# A nanobody against a Collimonas 4'-phosphopantetheinyl transferase domain

Target sequence: MRSAFILLYDARQLADHDRDRFLACLGESELLRYRRFLRPLRQREFLLGRILLRFAVARLAGVALEAVHVAERKNQAPSVQLPLAGAALPFFSLSHSRGWVACAASVDTALGLDAEVLDAGRDVDAIGRAAFSEAESIWLSSRPGEDKAADFYAMWSSKEALFKLMSVQGNGSLSPEHVAAGTRLRSGPDWHARTWTQQGLVITLCSRERLQSVARICLQGAAPSAWTLQLDNRLS

Starting nanobody (VHH) sequence: QLQLVESGGGLVQAGGSMRLSCAASGTISDYIVGWHRQAPGKQRELVAKIDGDDTYYDDSVKGRFTISRDNTKNTVYLQMNSLKVEDTAVYYCAAIRTKSGPELYWGQGTQVTVSS

Co-folded model of the target and the binder:
């Protein structure tokens, strides 16, 4: 049975004391990048992304959180190292949107993740006309008003999540088939997509292999033991 | 707050050529950038867009118009050849941020008038 989980955290709820404790977990390359961000909320999103990544990898690899080493790479996902040579690294993908941070992880398959704060006040028809195919834009324009924003973000997050998955596999652009006119993005023979709405977010997870279960856990605070309990309860 | 400034519009005779420029106030390499136009009494319509290395053109301009991007100058161009009177419109640059959620930015527009 193939599975994944998605960790969610609202960076706005991170207390300054806990932020300072989490900063002590970062490696030198991560601290350098953290300090370059100009906006405090973006700094918190970055920090939490790296903490959630460590927690997810540690949980899947069966090691202490402190044993997971993360290094930044220019224009690439961070590298992750485990204490024992030859251990298979879990797959992961990170996303953030307007204070929310998401980390997906699996031992079974490559992943691409996108999370978007649902903004019903946005002119999604105008954005769709500018960003989507003509047929996709026509379909979106036909959607009932109460469904339209969610449908837009499902399409948007699906395209972004698929792009991330293809970048991990060395395919850096979307193929014409998954952006074809007249159809919503859906699972294909080489990838699988699942979309949810939760906590005011629209979340899409793409995977190379079909997943039978995807647990989604909203975390808070700064206690990894409490996080472990939440995750284990959802996985059982 | 990304700002977009169009330039290069004006009066041109049918069959002529013109190049529009859209200068951005910041890095646009990760944006989807497009040119739209609005003729008098008509709806604003997408003319061309560029997303990374991928381009799209409306059928009415295909083969005559070319969109291009210079990321070092944060500028997107629309080269318009074999202009027709039907191309007369206000041309707008639009940019959509692809990272950290979609945001749509418009320029002020530049008038293109094609005389017979």
């Amino acid at each position: 049975m193939r599975s994944a989980f998605i960790l969610l955290y609202d960076a706005r709820q991170l207390a300054d004391h806990d932020r300072d404790r989490f900063l002590a977990c970062l490696g030198e390359s991560e601290l350098l990048r953290y300090r370059r961000f100009l906006r405090p909320l973006r700094q918190r999103e970055f920090l939490l992304g790296r903490i959630l990544l460590r927690f997810a990898v540690a949980r899947l690899a069966g090691v202490a959180l402190e044993a997971v080493h993360v290094a930044e790479r220019k224009n690439q996902a961070p590298s992750v190292q485990l204490p024992l040579a030859g251990a298979a690294l879990p797959f992961f993908s990170l996303s953030h949107s307007r204070g929310w941070v998401a980390c997906a992880a699996s031992v079974d398959t490559a992943l691409g993740l996108d999370a978007e704060v649902l903004d019903a006040g946005r002119d999604v028809d105008a954005i769709g006309r500018a960003a989507f195919s003509e047929a996709e834009s026509i379909w979106l324009s036909s959607r009932p008003g109460e469904d339209k924003a969610a449908d837009f973000y499902a399409m948007w997050s699906s395209k972004e999540a698929l792009f991330k998955l293809m970048s991990v596999q060395g395919n850096g652009s979307l193929s014409p088939e998954h952006v074809a006119a007249g159809t919503r993005l859906r699972s294909g023979p080489d990838w699988h997509a699942r979309t949810w709405t939760q906590q005011g977010l629209v979340i899409t997870l793409c995977s190379r292999e079909r997943l039978q279960s995807v647990a989604r856990i909203c975390l808070q605070g700064a206690a990894p033991s409490a996080w472990t309990l939440q995750l284990d309860n959802r996985l059982s | 707050q990304l700002q977009l400034v169009e330039s290069g519009g004006g009066l041109v005779q049918a069959g002529g050529s013109m190049r529009l420029s859209c200068a951005a106030s910041g890095t646009i390499s990760d944006y989807i950038v497009g040119w739209h136009r609005q003729a008098p009494g008509k709806q604003r319509e997408l003319v061309a867009k560029i997303d990374g290395d991928d381009t799209y053109y409306d059928d009415s301009v295909k083969g005559r118009f070319t969109i291009s991007r210079d990321n070092t100058k944060n500028t997107v161009y629309l080269q318009m050849n074999s202009l027709k009177v039907e191309d007369t419109a206000v041309y707008y640059c639009a940019a959509i941020r692809t990272k950290s959620g979609p945001e749509l930015y418009w320029g002020q527009g530049t008038q293109v008038t094609v005389s017979s």

The target is a 4'-phosphopantetheinyl transferase domain-containing protein from Collimonas. The site is mostly helical: one stretch presents A126, I127, A130 and A131, another presents the aromatic F152, Y153 and W156, and R122 and F132 lie in adjoining loops. Numbering runs sequentially along each chain and follows no antibody scheme.

In the starting nanobody, CDR3 lays I96, P102 and L104 on this largely nonpolar surface, and its E103 forms a salt bridge with target R122. K49 of CDR2 hydrogen bonds to the target backbone at A131 and F132. I32 of CDR1 rests against target A131, and framework H36 against target A130.

All structures and binding effects here are computed rather than measured, and they may be mistaken. Each variant is made from the baseline, the best design up to that point, and compared with it.

## The CDR3 loop and CDR2

The first variant changes S to T at position 100, in CDR3. Its predicted binding trails that of the baseline. S100 only grazes target H96, yet with threonine the nanobody has no reliable placement on the target. A side chain that branches next to the backbone may restrict the loop's shape, but so faint a contact does not explain the result.

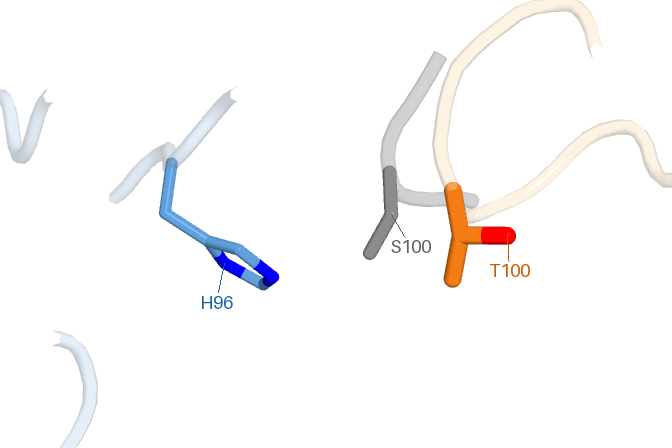
S to T at position 100 beside target H96, with the old side chain in gray, the new one in orange and the target in blue. The close-ups each come from a single predicted structure, whose polar contacts are dashed; the text counts only contacts that most of the models share.

When T to I at position 98 and P to L at position 102 are introduced together in CDR3, the complex is predicted to be weaker. T98 only brushes target W156 and E160. P102 nestles against target I127, F152, Y153 and W156, and its backbone hydrogen bonds to R122. The variant yields no dependable pose. The proline has more to lose, but this pair cannot separate the two effects.

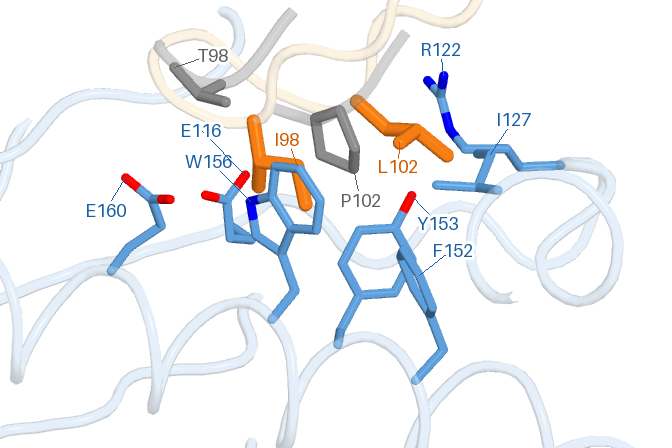
T to I at position 98 and P to L at position 102, overlaid on the baseline pose near target R122, I127, F152, W156 and E160.

The predicted effect of K to L at position 49, in CDR2, is detrimental. The lysine's amino group donates hydrogen bonds to the target backbone at A131 and F132. Leucine is shorter and has no donor in its side chain, which may be why the variant's binding mode is uncertain. The starting design remains the baseline.

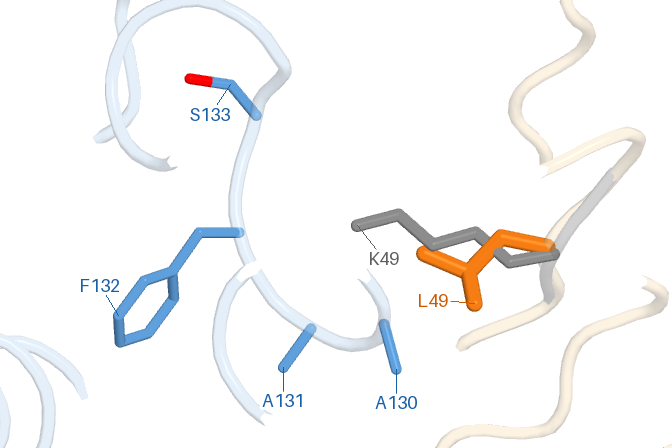
K to L at position 49, overlaid on the baseline pose beside target A130, A131, F132 and S133.

With K to G at position 99, in CDR3, predicted binding far surpasses that of the baseline. K99 has no lasting contact with the target, whereas G99 hydrogen bonds through its backbone to target E160. Binder P102 also comes to rest against target R122. In exchange, binder H36 and I96 lose touch with target A130, and K49 gives up its bond to target A131.

A lysine might seem the natural partner for a glutamate, but the contact here comes from the main chain. Glycine allows backbone angles that other residues resist, and probably lets the loop turn toward E160. G99 is carried forward.

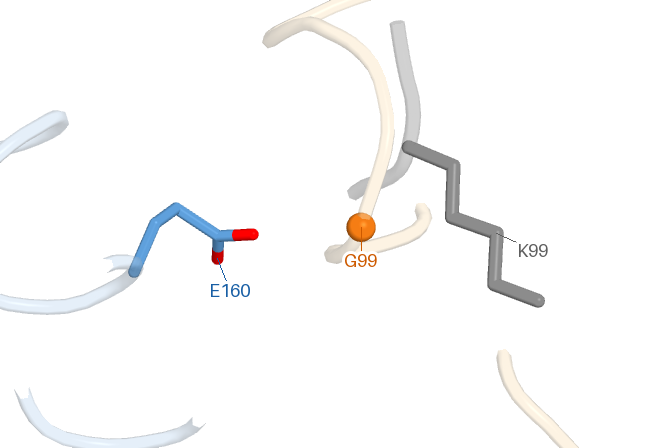
K to G at position 99, with target E160.

## The flanks of CDR3 along the target helix

When I to L at position 96 is introduced, the modelled complex is much weaker. I96 lies against target I127, A131 and W156. Leucine keeps these partners and adds A130, while binder P102 loses its packing against target R122. The two side chains are isomers, so moving the branch point may shift how the loop sits. An added contact need not mean a better fit.

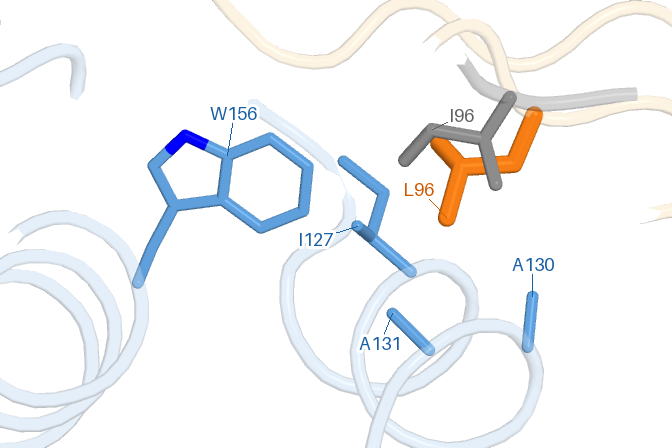
I to L at position 96, among target I127, A130, A131 and W156.

The effect of I to Y at position 96 on computed binding is strongly detrimental. Isoleucine's fit against target I127, A131 and W156 gives way to a complex with no well-defined arrangement. Tyrosine brings a broad ring and a polar hydroxyl, which plausibly do not suit this nonpolar space between helices.

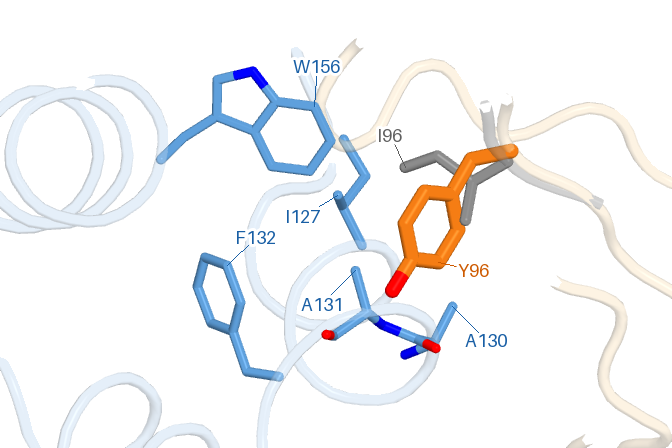
I to Y at position 96, overlaid on the baseline pose with target I127, A130, A131, F132 and W156.

With L to I at position 104, toward the other end of CDR3, predicted binding falls behind the baseline. Leucine spans target A126 and I127. Isoleucine keeps only I127, although binder I96 regains target A130. The likely cost is reach: leucine branches farther from the backbone, where its bulk can cover more of the helix.

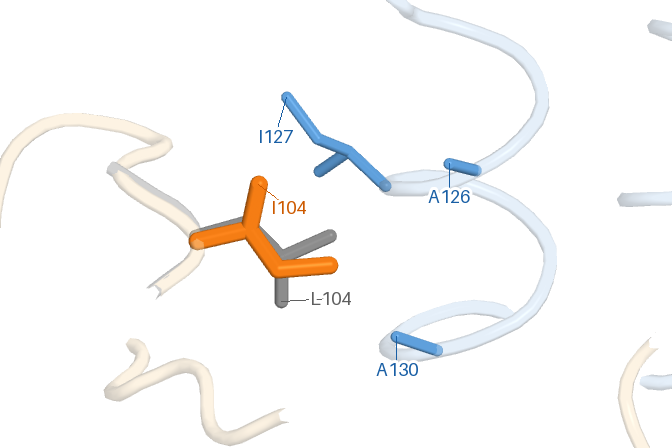
L to I at position 104, facing target A126, I127 and A130.

When I to F at position 96 is introduced, the complex is expected to be much weaker. No trustworthy pose replaces the isoleucine's contacts with target I127, A131 and W156. Phenylalanine lacks tyrosine's hydroxyl and still fares badly, which points to size or shape more than polarity. The baseline still carries G99 as its only substitution.

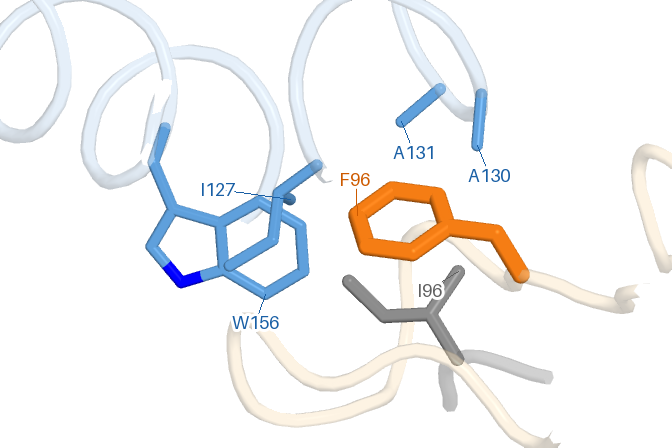
I to F at position 96, with target I127, A130, A131 and W156.

## The middle of CDR3

The combined effect of S to Y at position 100 and P to N at position 102 is predicted to be strongly detrimental. In this baseline, S100 skims target E116 and E160, while P102 sits among target R122, I127, F152, Y153 and W156. The variant cannot be placed with confidence. Tyrosine may crowd the turn, and asparagine puts a polar amide where a rigid, nonpolar ring meets aromatic residues. Either or both could be responsible.

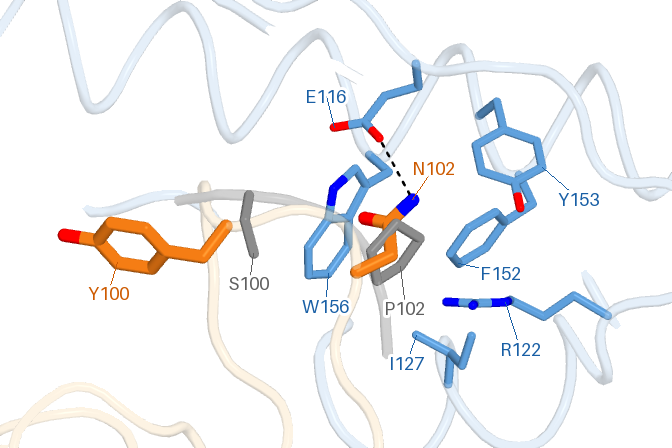
S to Y at position 100 and P to N at position 102, near target E116, R122, I127, F152, Y153 and W156.

With P to L at position 102 alone, predicted binding falls far short of the baseline. Proline's packing and its backbone bond to target R122 give way to an unresolved binding mode. Leucine is also nonpolar, so hydrophobic character appears insufficient. Proline's ring closes onto its own backbone, and probably both shapes the turn and fits compactly against the target's aromatic side chains.

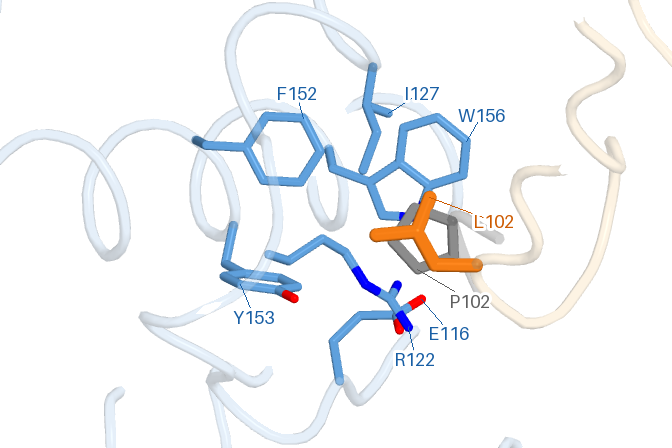
P to L at position 102, with target R122, I127, F152, Y153 and W156.

When T to R at position 98 is introduced, the modelled complex is tighter. Threonine makes only glancing contact with target E160, whereas arginine extends to lie against target F163. Binder S100 gains a backbone hydrogen bond to target E160 and L104 picks up target A130, while P102 loses target Y153. No salt bridge appears for the arginine, so its length may matter more than its charge. R98 joins G99 in the baseline.

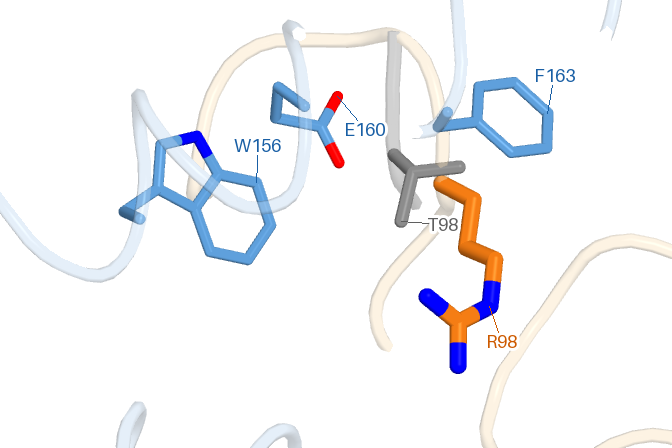
T to R at position 98, near target W156, E160 and F163.

## CDR3 opposite target W156 and E160

The predicted effect of I to V at position 96 is strongly detrimental. In the current baseline, I96 touches target A131 and W156, whereas valine touches I127 and W156. Binder P102 recovers target Y153, but K49 and L104 both lose their packing on target A130, and S100 loses its bond to target E160. Removing a single carbon seems to reseat the nanobody. Taken with the leucine and aromatic variants, this suggests that the position needs isoleucine's particular size and branching.

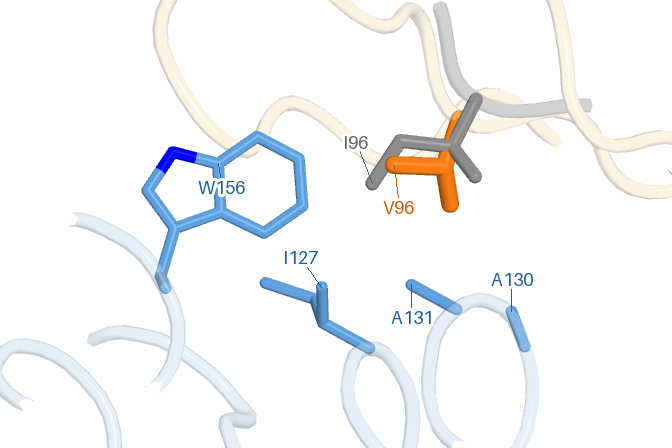
I to V at position 96, among target I127, A130, A131 and W156.

With S to G at position 100, predicted binding resembles that of the baseline. Both residues hydrogen bond to target E160 through the backbone, so the serine hydroxyl appears to add little. Extra flexibility brings no evident benefit at this position, and the baseline keeps S100.

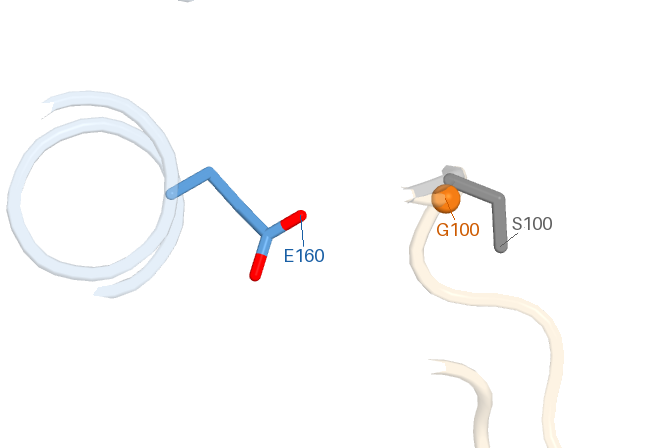
S to G at position 100, with target E160.

When R to W at position 98 and E to N at position 103 are introduced together, the complex is predicted to be tighter. Where arginine meets only target F163, tryptophan contacts A131, F132, W156, K159, E160 and F163, bridging the two helical stretches. At position 103, the salt bridge with target R122 becomes a hydrogen bond from a neutral amide. Binder K49 also loses its packing against target A130.

Burial of the broad indole ring is a plausible source of the gain, but neither substitution is tested alone, so the credit belongs to the pair. W98 and N103 both enter the baseline.

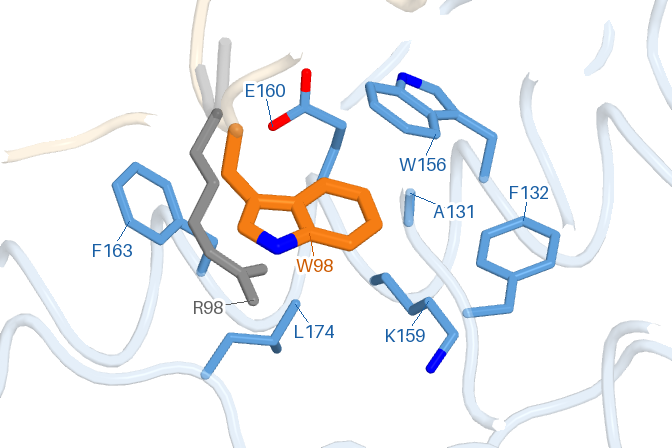
R to W at position 98, with target A131, F132, W156, K159, E160 and F163.

The effect of P to F at position 102 on modelled binding is strongly detrimental. Phenylalanine keeps proline's contacts with target R122, I127, F152 and W156, and adds E116 and Y153. However, target R122 loses its hydrogen bonds to both the backbone at position 102 and binder N103. The wider packing apparently cannot make up for those bonds, or for the loop geometry that proline may enforce.

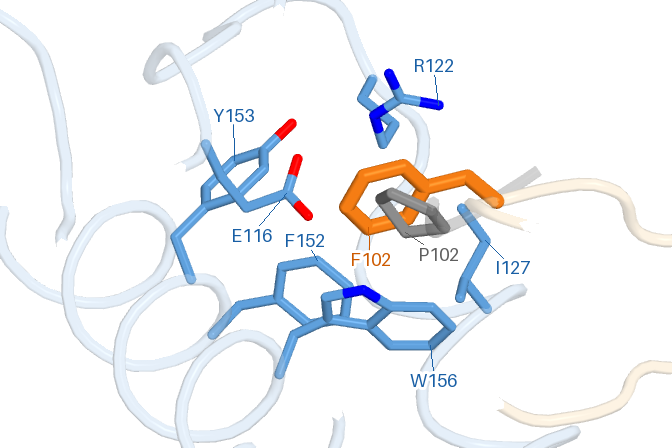
P to F at position 102, among target E116, R122, I127, F152, Y153 and W156.

## CDR2 and CDR3 around target A131 and F132

With K to I at position 49 and I to W at position 96, predicted binding lags far behind the baseline. K49 now hydrogen bonds to the target backbone at R129, A130 and F132, and I96 rests on target A130, A131 and W156. The variant has no credible pose. It removes a hydrogen-bond donor and adds a bulky ring, both consistent with earlier losses at these positions, though their shares here are unknown.

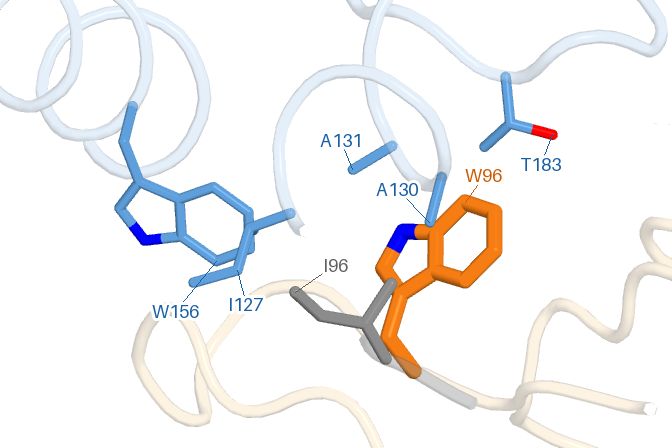
I to W at position 96, near target I127, A130, A131, W156 and T183.

When W to F at position 98 and P to D at position 102 are introduced, the computed complex is much weaker. In the baseline, W98 spans from target A131 to F163 and P102 lies against target R122, I127, F152 and W156. The variant's placement is too uncertain to assign contacts. Aspartate would bring a charge into mostly nonpolar surroundings, and phenylalanine offers less surface than tryptophan. Since replacing the proline is costly on its own, this pair says little about F98. The baseline is unchanged.

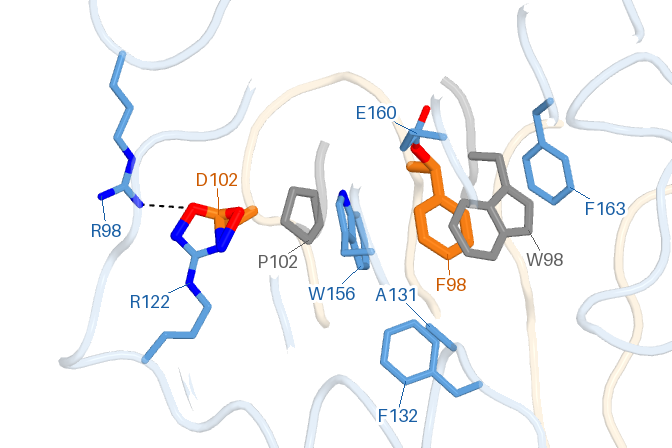
W to F at binder position 98 and P to D at position 102, with target R122, A131, F132, W156, E160 and F163.

## The whole interface

The best design overall carries W98, G99 and N103 in place of the starting T98, K99 and E103. It is predicted to bind far better than the starting nanobody, and its interface is modelled with confidence.

Final nanobody sequence: QLQLVESGGGLVQAGGSMRLSCAASGTISDYIVGWHRQAPGKQRELVAKIDGDDTYYDDSVKGRFTISRDNTKNTVYLQMNSLKVEDTAVYYCAAIRWGSGPNLYWGQGTQVTVSS

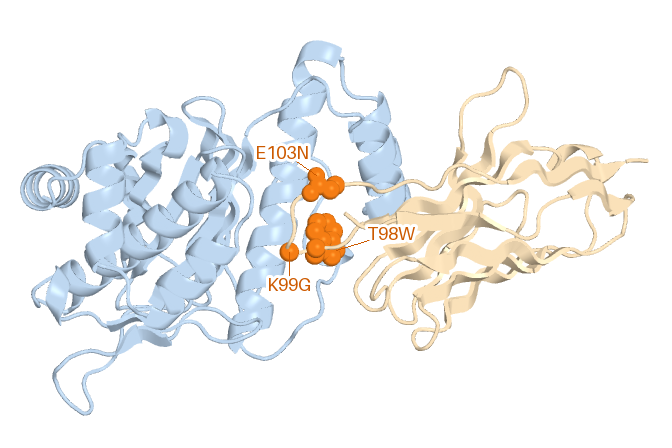
The final complex, with the target in pale blue, the binder in pale orange and the side chains that differ from the start as orange spheres.

Against this target, the predictions favor a CDR3 with closely fitted nonpolar side chains: isoleucine at 96 against target A130, A131 and W156, proline at 102 against R122, I127, F152 and W156, and leucine at 104 along A126, I127 and A130. They also favor a side chain at 98 large enough to reach target F163, with tryptophan, paired with N103, the best option tried.

Around that core, they favor glycine at 99, whose backbone joins that of binder G101 in hydrogen bonding to target E160, and a small residue at 100, either serine or glycine. A polar side chain at 103 engages target R122, and lysine at 49 bonds to the target backbone at R129, A130 and F132. Binder I32 and Y56 touch target A131 and E134 respectively, but their preferences are untested.

The predictions argue against replacing P102, changing the size or branching of I96, putting a branched or bulky residue at 100, moving the branch of L104, or making position 49 aliphatic. Added packing is not favored where it disturbs the loop's contacts with target R122.